A phenylalanine sits on an exposed helix of the DNA-binding response regulator MtrA, with methionines and leucines nearby and acidic side chains around the rim. This patch is the target for a nanobody, edited a few residues at a time. Every structure here is modelled, and each gain, loss or unchanged result is a computed estimate, not a measurement.

Target sequence: MNNKLIFIVDDEPAICRLMRILLEDTGYDIKEFHNGAELMEELLHSALPELVLLDIMLPGMNGYDICRFIKNDPALKQIKVLLFSALSENEMKGKAETSGADAYFSKNIELEYLREKIVTAINPQL

Starting nanobody: QVQLQESGGGLVQAGGSLRLSCAASGSDIRNSGVGWYRQAPGKQREFVAISGIGSILYAGSVKGRFTISRDNAKNTVYLQMNSLEPEDTAVYYCNVMRRGGQYWGQGTQVTVSA

Computed backbone of the complex, before any changes:
Amino acid sequence: MNNKLIFIVDDEPAICRLMRILLEDTGYDIKEFHNGAELMEELLHSALPELVLLDIMLPGMNGYDICRFIKNDPALKQIKVLLFSALSENEMKGKAETSGADAYFSKNIELEYLREKIVTAINPQL
Amino acid sequence: QVQLQESGGGLVQAGGSLRLSCAASGSDIRNSGVGWYRQAPGKQREFVAISGIGSILYAGSVKGRFTISRDNAKNTVYLQMNSLEPEDTAVYYCNVMRRGGQYWGQGTQVTVSA
Repeated sequence: MNNKLIFIVDDEPAICRLMRILLEDTGYDIKEFHNGAELMEELLHSALPELVLLDIMLPGMNGYDICRFIKNDPALKQIKVLLFSALSENEMKGKAETSGADAYFSKNIELEYLREKIVTAINPQL
Repeated sequence: QVQLQESGGGLVQAGGSLRLSCAASGSDIRNSGVGWYRQAPGKQREFVAISGIGSILYAGSVKGRFTISRDNAKNTVYLQMNSLEPEDTAVYYCNVMRRGGQYWGQGTQVTVSA
């Protein structure tokens, strides 16, 4: 029963802490990553998450490229990827859709709405 | 169980090219993640390139200049490095990633002179 993983990828520790608190009652294990290389290493040699919550603006990397890496890899493409960023949803729309992301959100939305979107993405029958 | 041997490092002038090779033995790497990392003196080891089964990701500092590839028949990973800069000077390490662990080579020195 200790089984389902969510990965949070953001270089701002306060954001990672906020997301962990937001999701703590879901029963999912949460693992935090602060750059794309750490994420890629984990995906390639450890357990796979059900969902990656992925910041677009990571140091030295582009979250759209990471999403595309995940979605185009036969071993990883089942993972749901939600992009989020300080950018507006209008600024993200074209690139997020082209990257194959399952959804995308601005960091500026209400927290309860964000939580609802994440929970719905990992279990659409709720 | 996987043993990795890098080769192809050396001294090169800025603007030049090198190709690094990483020969794997002990196990087939066809279904493994592979990568290249580097460590300059006094710095932490940093990511250069990672290849999954069907996808590749580069560090922003090398994108467009470096190309990771592999030859599964030879069980070998390559890093083609073009337009080298003095900031690329480092020990380069090959990495293989699979369920249950990561494996590292001993490293090969690349030195880029001005």

Numbering is sequential along each chain and follows no antibody scheme. The phenylalanine is target Phe69, initially covered by the nanobody's CDR2 residues Ile50, Ser55 and Leu57. CDR3 lies along the target from Glu41 to Leu48.

## Design 1: positions 55 and 102

S55R/Q102Y is predicted to be severely damaging relative to the starting nanobody. Originally, binder Ser55 hydrogen-bonds to the backbone of target Phe69, and binder Gln102 to target His45. Both replacements are bulkier and may disturb those bonds, but the variant cannot be placed reliably on the target.

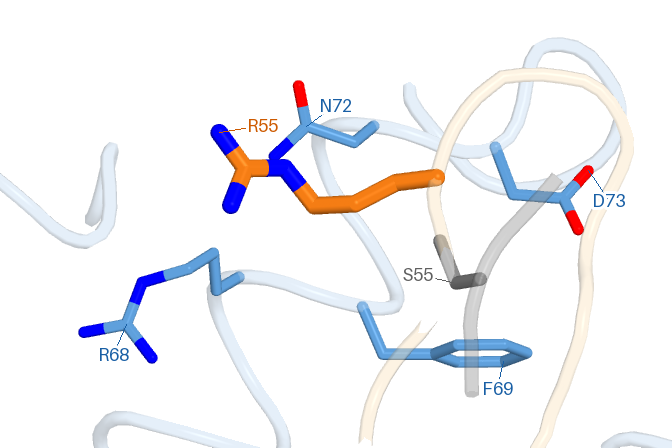
S55R near target Phe69, Asn72 and Asp73, with the old side chain gray, the new one orange and target residues blue. Dashes in these pictures mark polar contacts in a single prediction; some don't hold up in repeat predictions, and the text doesn't count them.

## Design 2: positions 52, 55 and 102

With G52R/S55N/Q102K, predicted affinity is much higher. Where binder Gly52 hardly reaches the target, Arg52 lies against Leu44 and forms a salt bridge with Asp73. Binder Asn55 stays on target Phe69 and bonds to the Asn72 backbone. At binder position 102, lysine trades the hydrogen bond to target His45 for a salt bridge with Glu41.

Matching the acidic rim with positive charges plausibly outweighs the lost backbone bonds from binder Ile53 and Gly54 to target Asp73, though no edit can be credited alone. All three carry forward as the current lead.

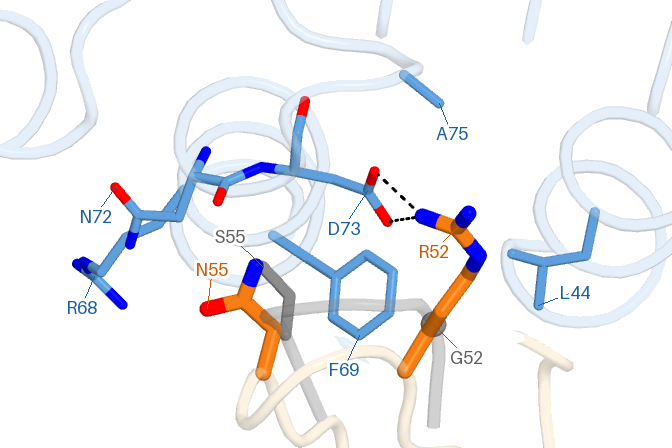
G52R and S55N beside target Leu44, Phe69, Asn72 and Asp73.

## Design 3: positions 55, 98 and 101

N55S/R98H/G101L is far inferior to the current lead by the score. The binder's restored Ser55 touches target Phe69 and bonds to Asp73, while its His98 and Leu101 lose even their predecessors' glancing contacts. The nanobody also shifts, gaining some framework contacts but separating its Leu57 from target Met61 and its Met97 from target Glu41. That rearrangement may be the cost.

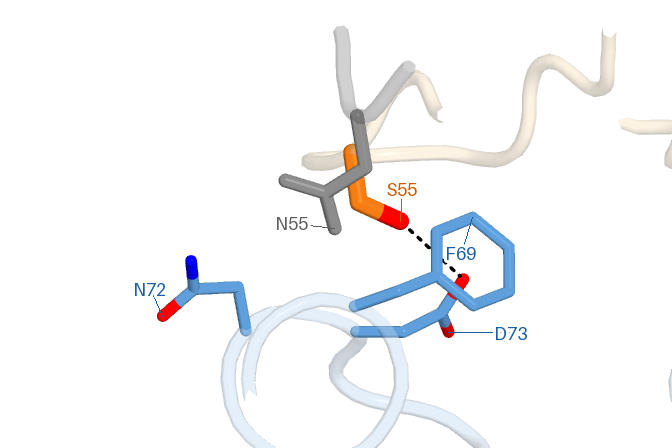
N55S with target Phe69, Asn72 and Asp73.

## Design 4: positions 52 and 57

For R52K/L57N, the predicted effect is strongly negative, and no dependable binding mode emerges. In the current lead, binder Leu57 nestles among target Met40, Met61, Asp65, Ile66 and Phe69. Polar asparagine probably suits this mostly greasy hollow poorly. Lysine keeps the charge at binder position 52, although its shorter reach could also matter.

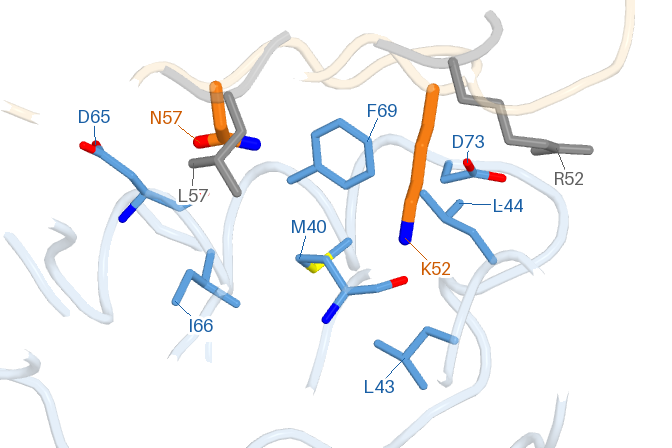
R52K and L57N laid onto the earlier pose, near target Met40, Leu44, Phe69 and Asp73.

## Design 5: positions 57, 59 and 99

L57R/A59R/R99S gives much lower predicted affinity. The model finds no convincing placement, so only the old contacts offer clues. Binder Arg57 would bring charge into the hydrophobic hollow, and serine probably cannot reach the target Leu43 and Ser46 backbones as binder Arg99 does. The nanobody's original Ala59 only grazes target Gly60.

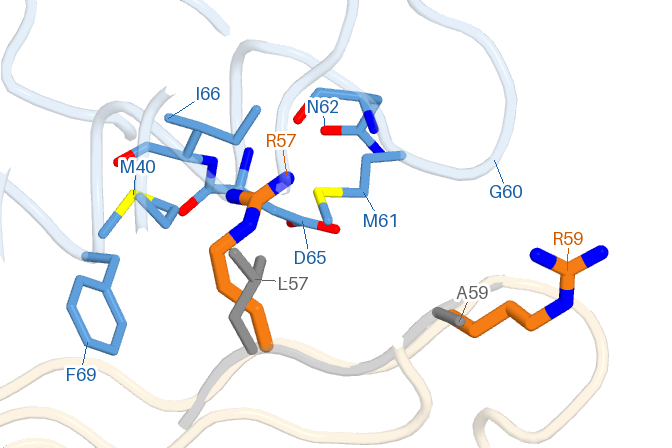
L57R and A59R laid onto the earlier pose, near target Gly60, Met61, Asp65 and Phe69.

## Design 6: positions 33 and 53

G33A/I53G is predicted to be advantageous. In CDR1, Ala33 rests a methyl group on target Leu44, which glycine only brushes, while binder position 53 makes no lasting contact before or after. Binder Asn55 also moves its hydrogen bond from the backbone of target Asn72 to that of Phe69. Filling a small gap is a plausible explanation, though a more flexible CDR2 may contribute. Both edits join the current lead.

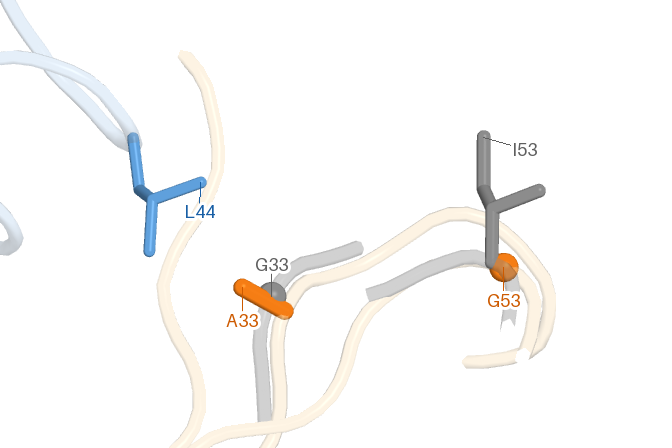
G33A and I53G, shown with target Leu44.

## Design 7: positions 33 and 57

By the score, A33V/L57Y is greatly inferior. Both edits enlarge binder side chains that already touch the target, one at Leu44 and the other in the hollow beside Phe69. Crowding is a reasonable guess, but the modelled complex is too uncertain to show it.

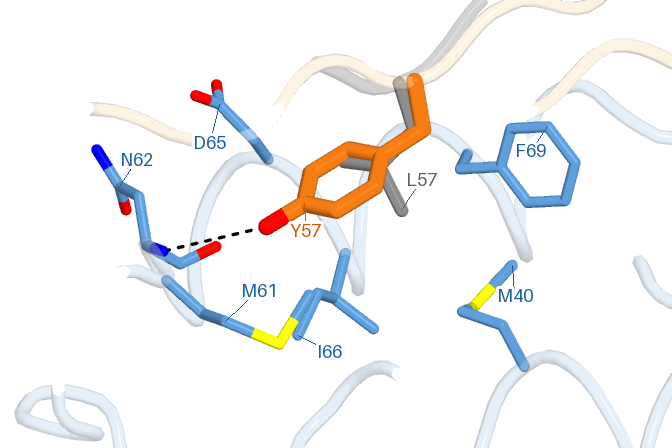
L57Y among target Met40, Met61, Ile66 and Phe69.

## Design 8: positions 52, 55 and 100

Predicted affinity for R52D/N55G/G100E is far lower, with no trustworthy docked structure. Binder Asp52 would face target Asp73 with a like charge, and binder Gly55 has no side chain to lay on target Phe69. Glutamate may also disturb the backbone-to-backbone bond between binder Gly100 and target His45.

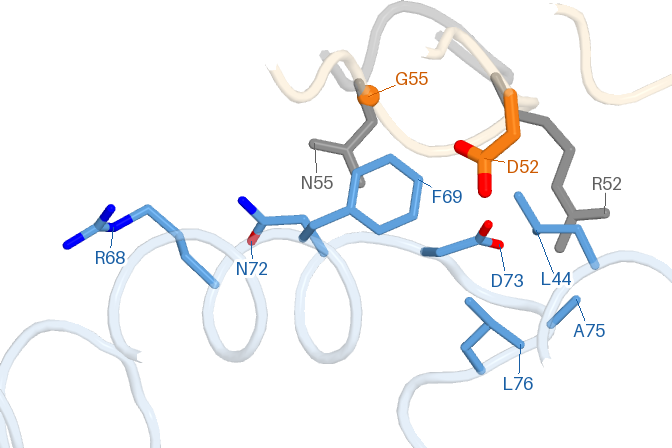
R52D and N55G near target Leu44, Phe69 and Asp73.

## Design 9: positions 33 and 55

A33F/N55I has a large negative predicted effect. Binder Phe33 reaches beyond target Leu44 to Phe69, Asp73 and Leu76, while binder Ile55 touches target Phe69 and Asn72 without a hydrogen bond. In CDR3, Arg99 loses its bond to target Leu43, and Gly100 its bond to target His45. The extra packing seems to come at the expense of polar anchors.

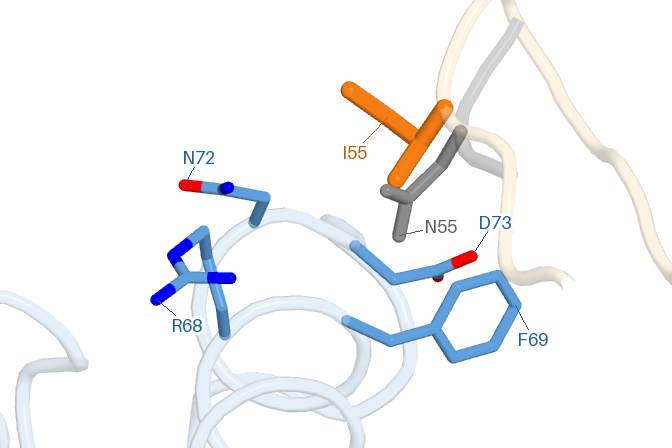
N55I beside target Phe69 and Asn72.

## Design 10: positions 99 and 102

R99Y/K102H is inferior by the score. Binder Arg99 bonds to the backbones of target Leu43 and Ser46 and leans on His45 and Leu48, whereas tyrosine finds no stable contact. Binder His102 still touches target Glu41 and His45 but lacks the salt bridge. Either loss could explain the decline.

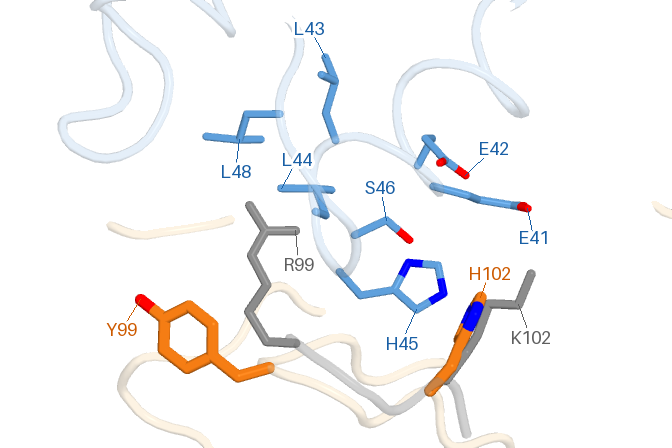
R99Y and K102H along target Glu41, Leu43, His45 and Ser46.

## Design 11: positions 50 and 55

I50L/N55R is predicted to be highly damaging. Binder Leu50 keeps isoleucine's contacts with target Leu44 and Phe69 and adds Met40. Binder Arg55 gives up the bond to the target Phe69 backbone but gains one to Asn72, plus a salt bridge with Asp73. These apparently richer contacts do not explain the result.

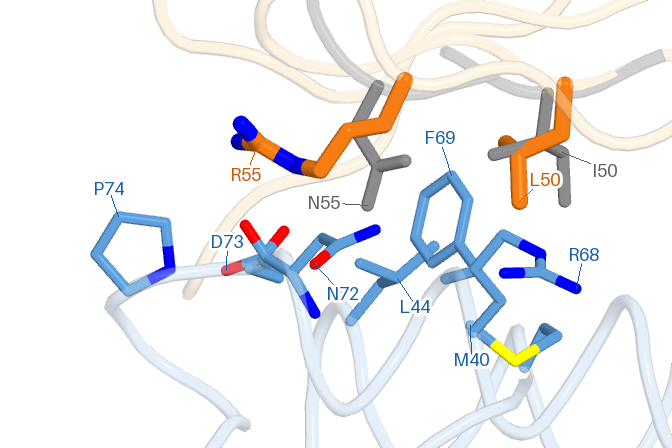
I50L and N55R with target Met40, Phe69, Asn72 and Asp73.

## Design 12: positions 57 and 102

With L57T/K102D, predicted affinity is sharply lower, and the nanobody's position becomes uncertain. Threonine is smaller and more polar than leucine, so it probably underfills the hollow. Aspartate at binder position 102 would replace attraction to target Glu41 with repulsion.

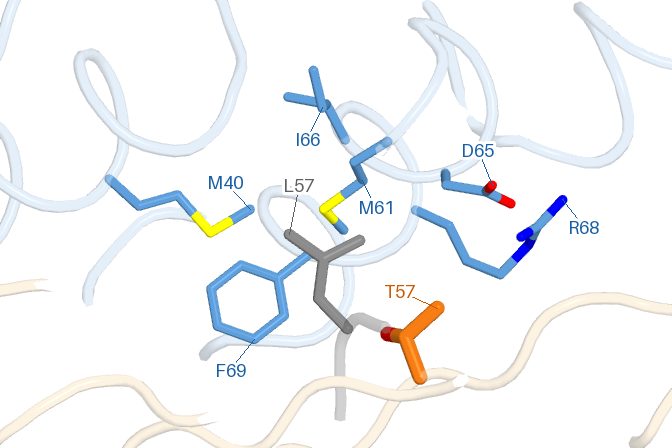
L57T facing target Met40, Met61, Ile66 and Phe69.

## Design 13: positions 57, 99 and 100

The predicted effect of L57F/R99N/G100T is heavily negative. Binder Phe57 touches the same target residues as leucine, but in CDR3 neither Asn99 nor Thr100 holds on to the target. Losing the backbone bonds around target His45 is the likelier cause, although the ring's fit is not tested separately.

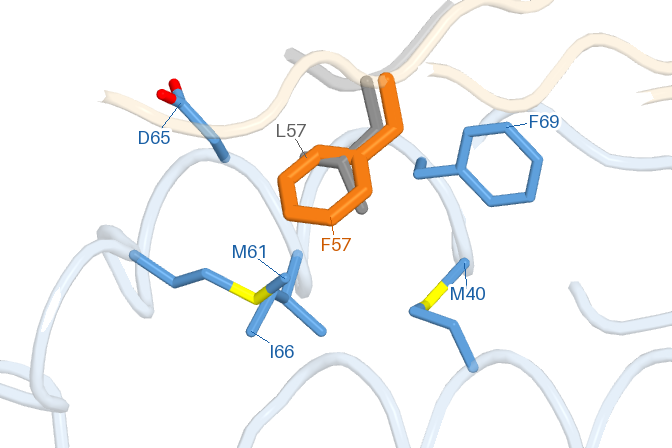
L57F among target Met40, Met61, Asp65, Ile66 and Phe69.

## Design 14: positions 33, 52 and 55

A33M/R52M/N55Y comes out far inferior by the score and yields no credible pose. Methionine cannot reproduce the salt bridge from binder Arg52 to target Asp73, and the other two edits may crowd target Leu44 and Phe69.

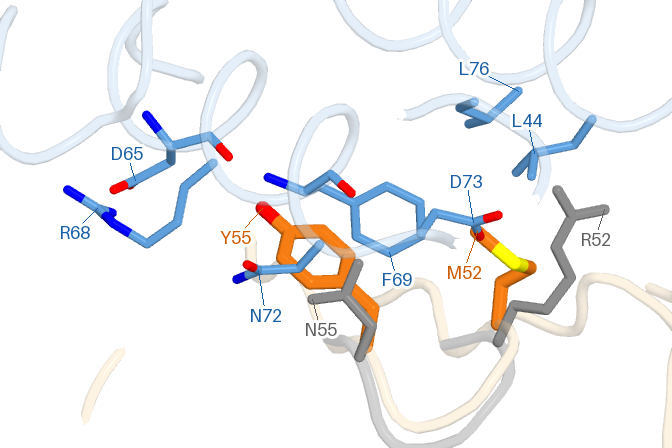
R52M and N55Y laid onto the earlier pose, near target Leu44, Phe69 and Asp73.

## Design 15: positions 52 and 101

R52H/G101L is predicted to be tolerated, with essentially no change. Binder His52 stays against target Leu44 and hydrogen-bonds to Asp73, suggesting that a polar partner can stand in for the salt bridge. Binder Leu101, like glycine, only skims target His45. Elsewhere, binder Tyr37 loses its bond to target Glu41, and binder Asn55 switches its bond to target Asn72. The current lead stays unchanged.

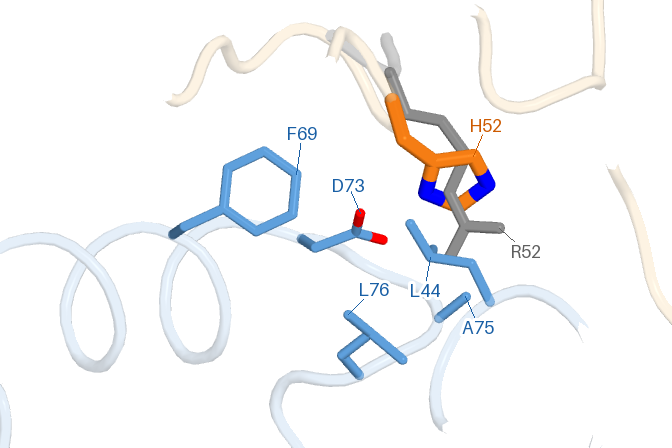
R52H near target Leu44, Phe69 and Asp73.

## Design 16: positions 58 and 101

For Y58F/G101A, the predicted effect is positive. The backbone of binder Ala101 now hydrogen-bonds to target His45, and binder Arg99 gains packing against target Leu44. Binder Phe58 just grazes target Met61, where tyrosine has no consistent contact. Alanine may steady CDR3 in a useful shape, but the two edits are not separated. Both are kept.

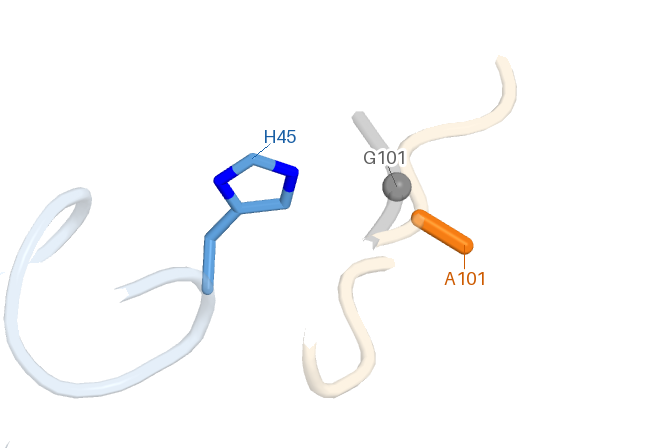
G101A next to target His45.

## What the predictions favor

Design 16 is the best overall, with much higher predicted affinity than the start and a confidently modelled interface. It carries G33A/G52R/I53G/S55N/Y58F/G101A/Q102K.

Final nanobody: QVQLQESGGGLVQAGGSLRLSCAASGSDIRNSAVGWYRQAPGKQREFVAISRGGNILFAGSVKGRFTISRDNAKNTVYLQMNSLEPEDTAVYYCNVMRRGAKYWGQGTQVTVSA

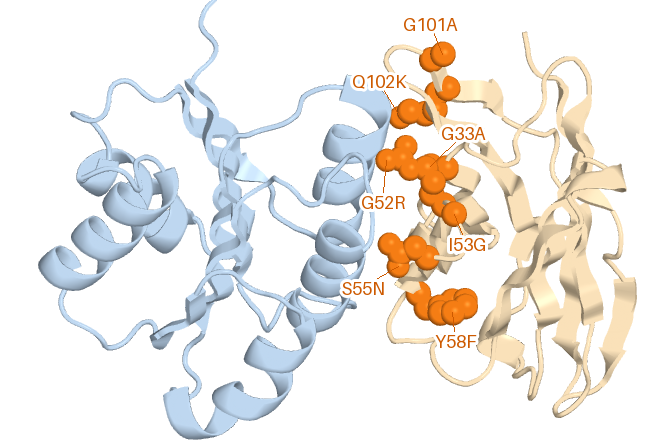
The final complex, with the target pale blue, the binder pale orange and side chains that differ from the start as orange spheres.

At the center, the predictions favor modest hydrophobic side chains: binder Ala33 and Ile50 on target Leu44, and binder Leu57 in the hollow beside target Phe69. Every design replacing Leu57 fares much worse, though always alongside other edits. Compact, polar Asn55 completes the binder's cover of the phenylalanine.

Around the rim, they favor partners for the acids: binder Arg52, or possibly histidine, for target Asp73, binder Lys102 and Tyr37 for target Glu41, and the unedited binder Lys63 for target Asp65. In CDR3, they favor Arg99 reaching the target backbone, followed by small residues whose own backbones bond to target His45.

The changes to avoid, by these predictions, are acidic side chains facing that rim, extra bulk at binder positions 33 and 55, polar residues in the hollow, and added packing that costs CDR3 its hydrogen bonds.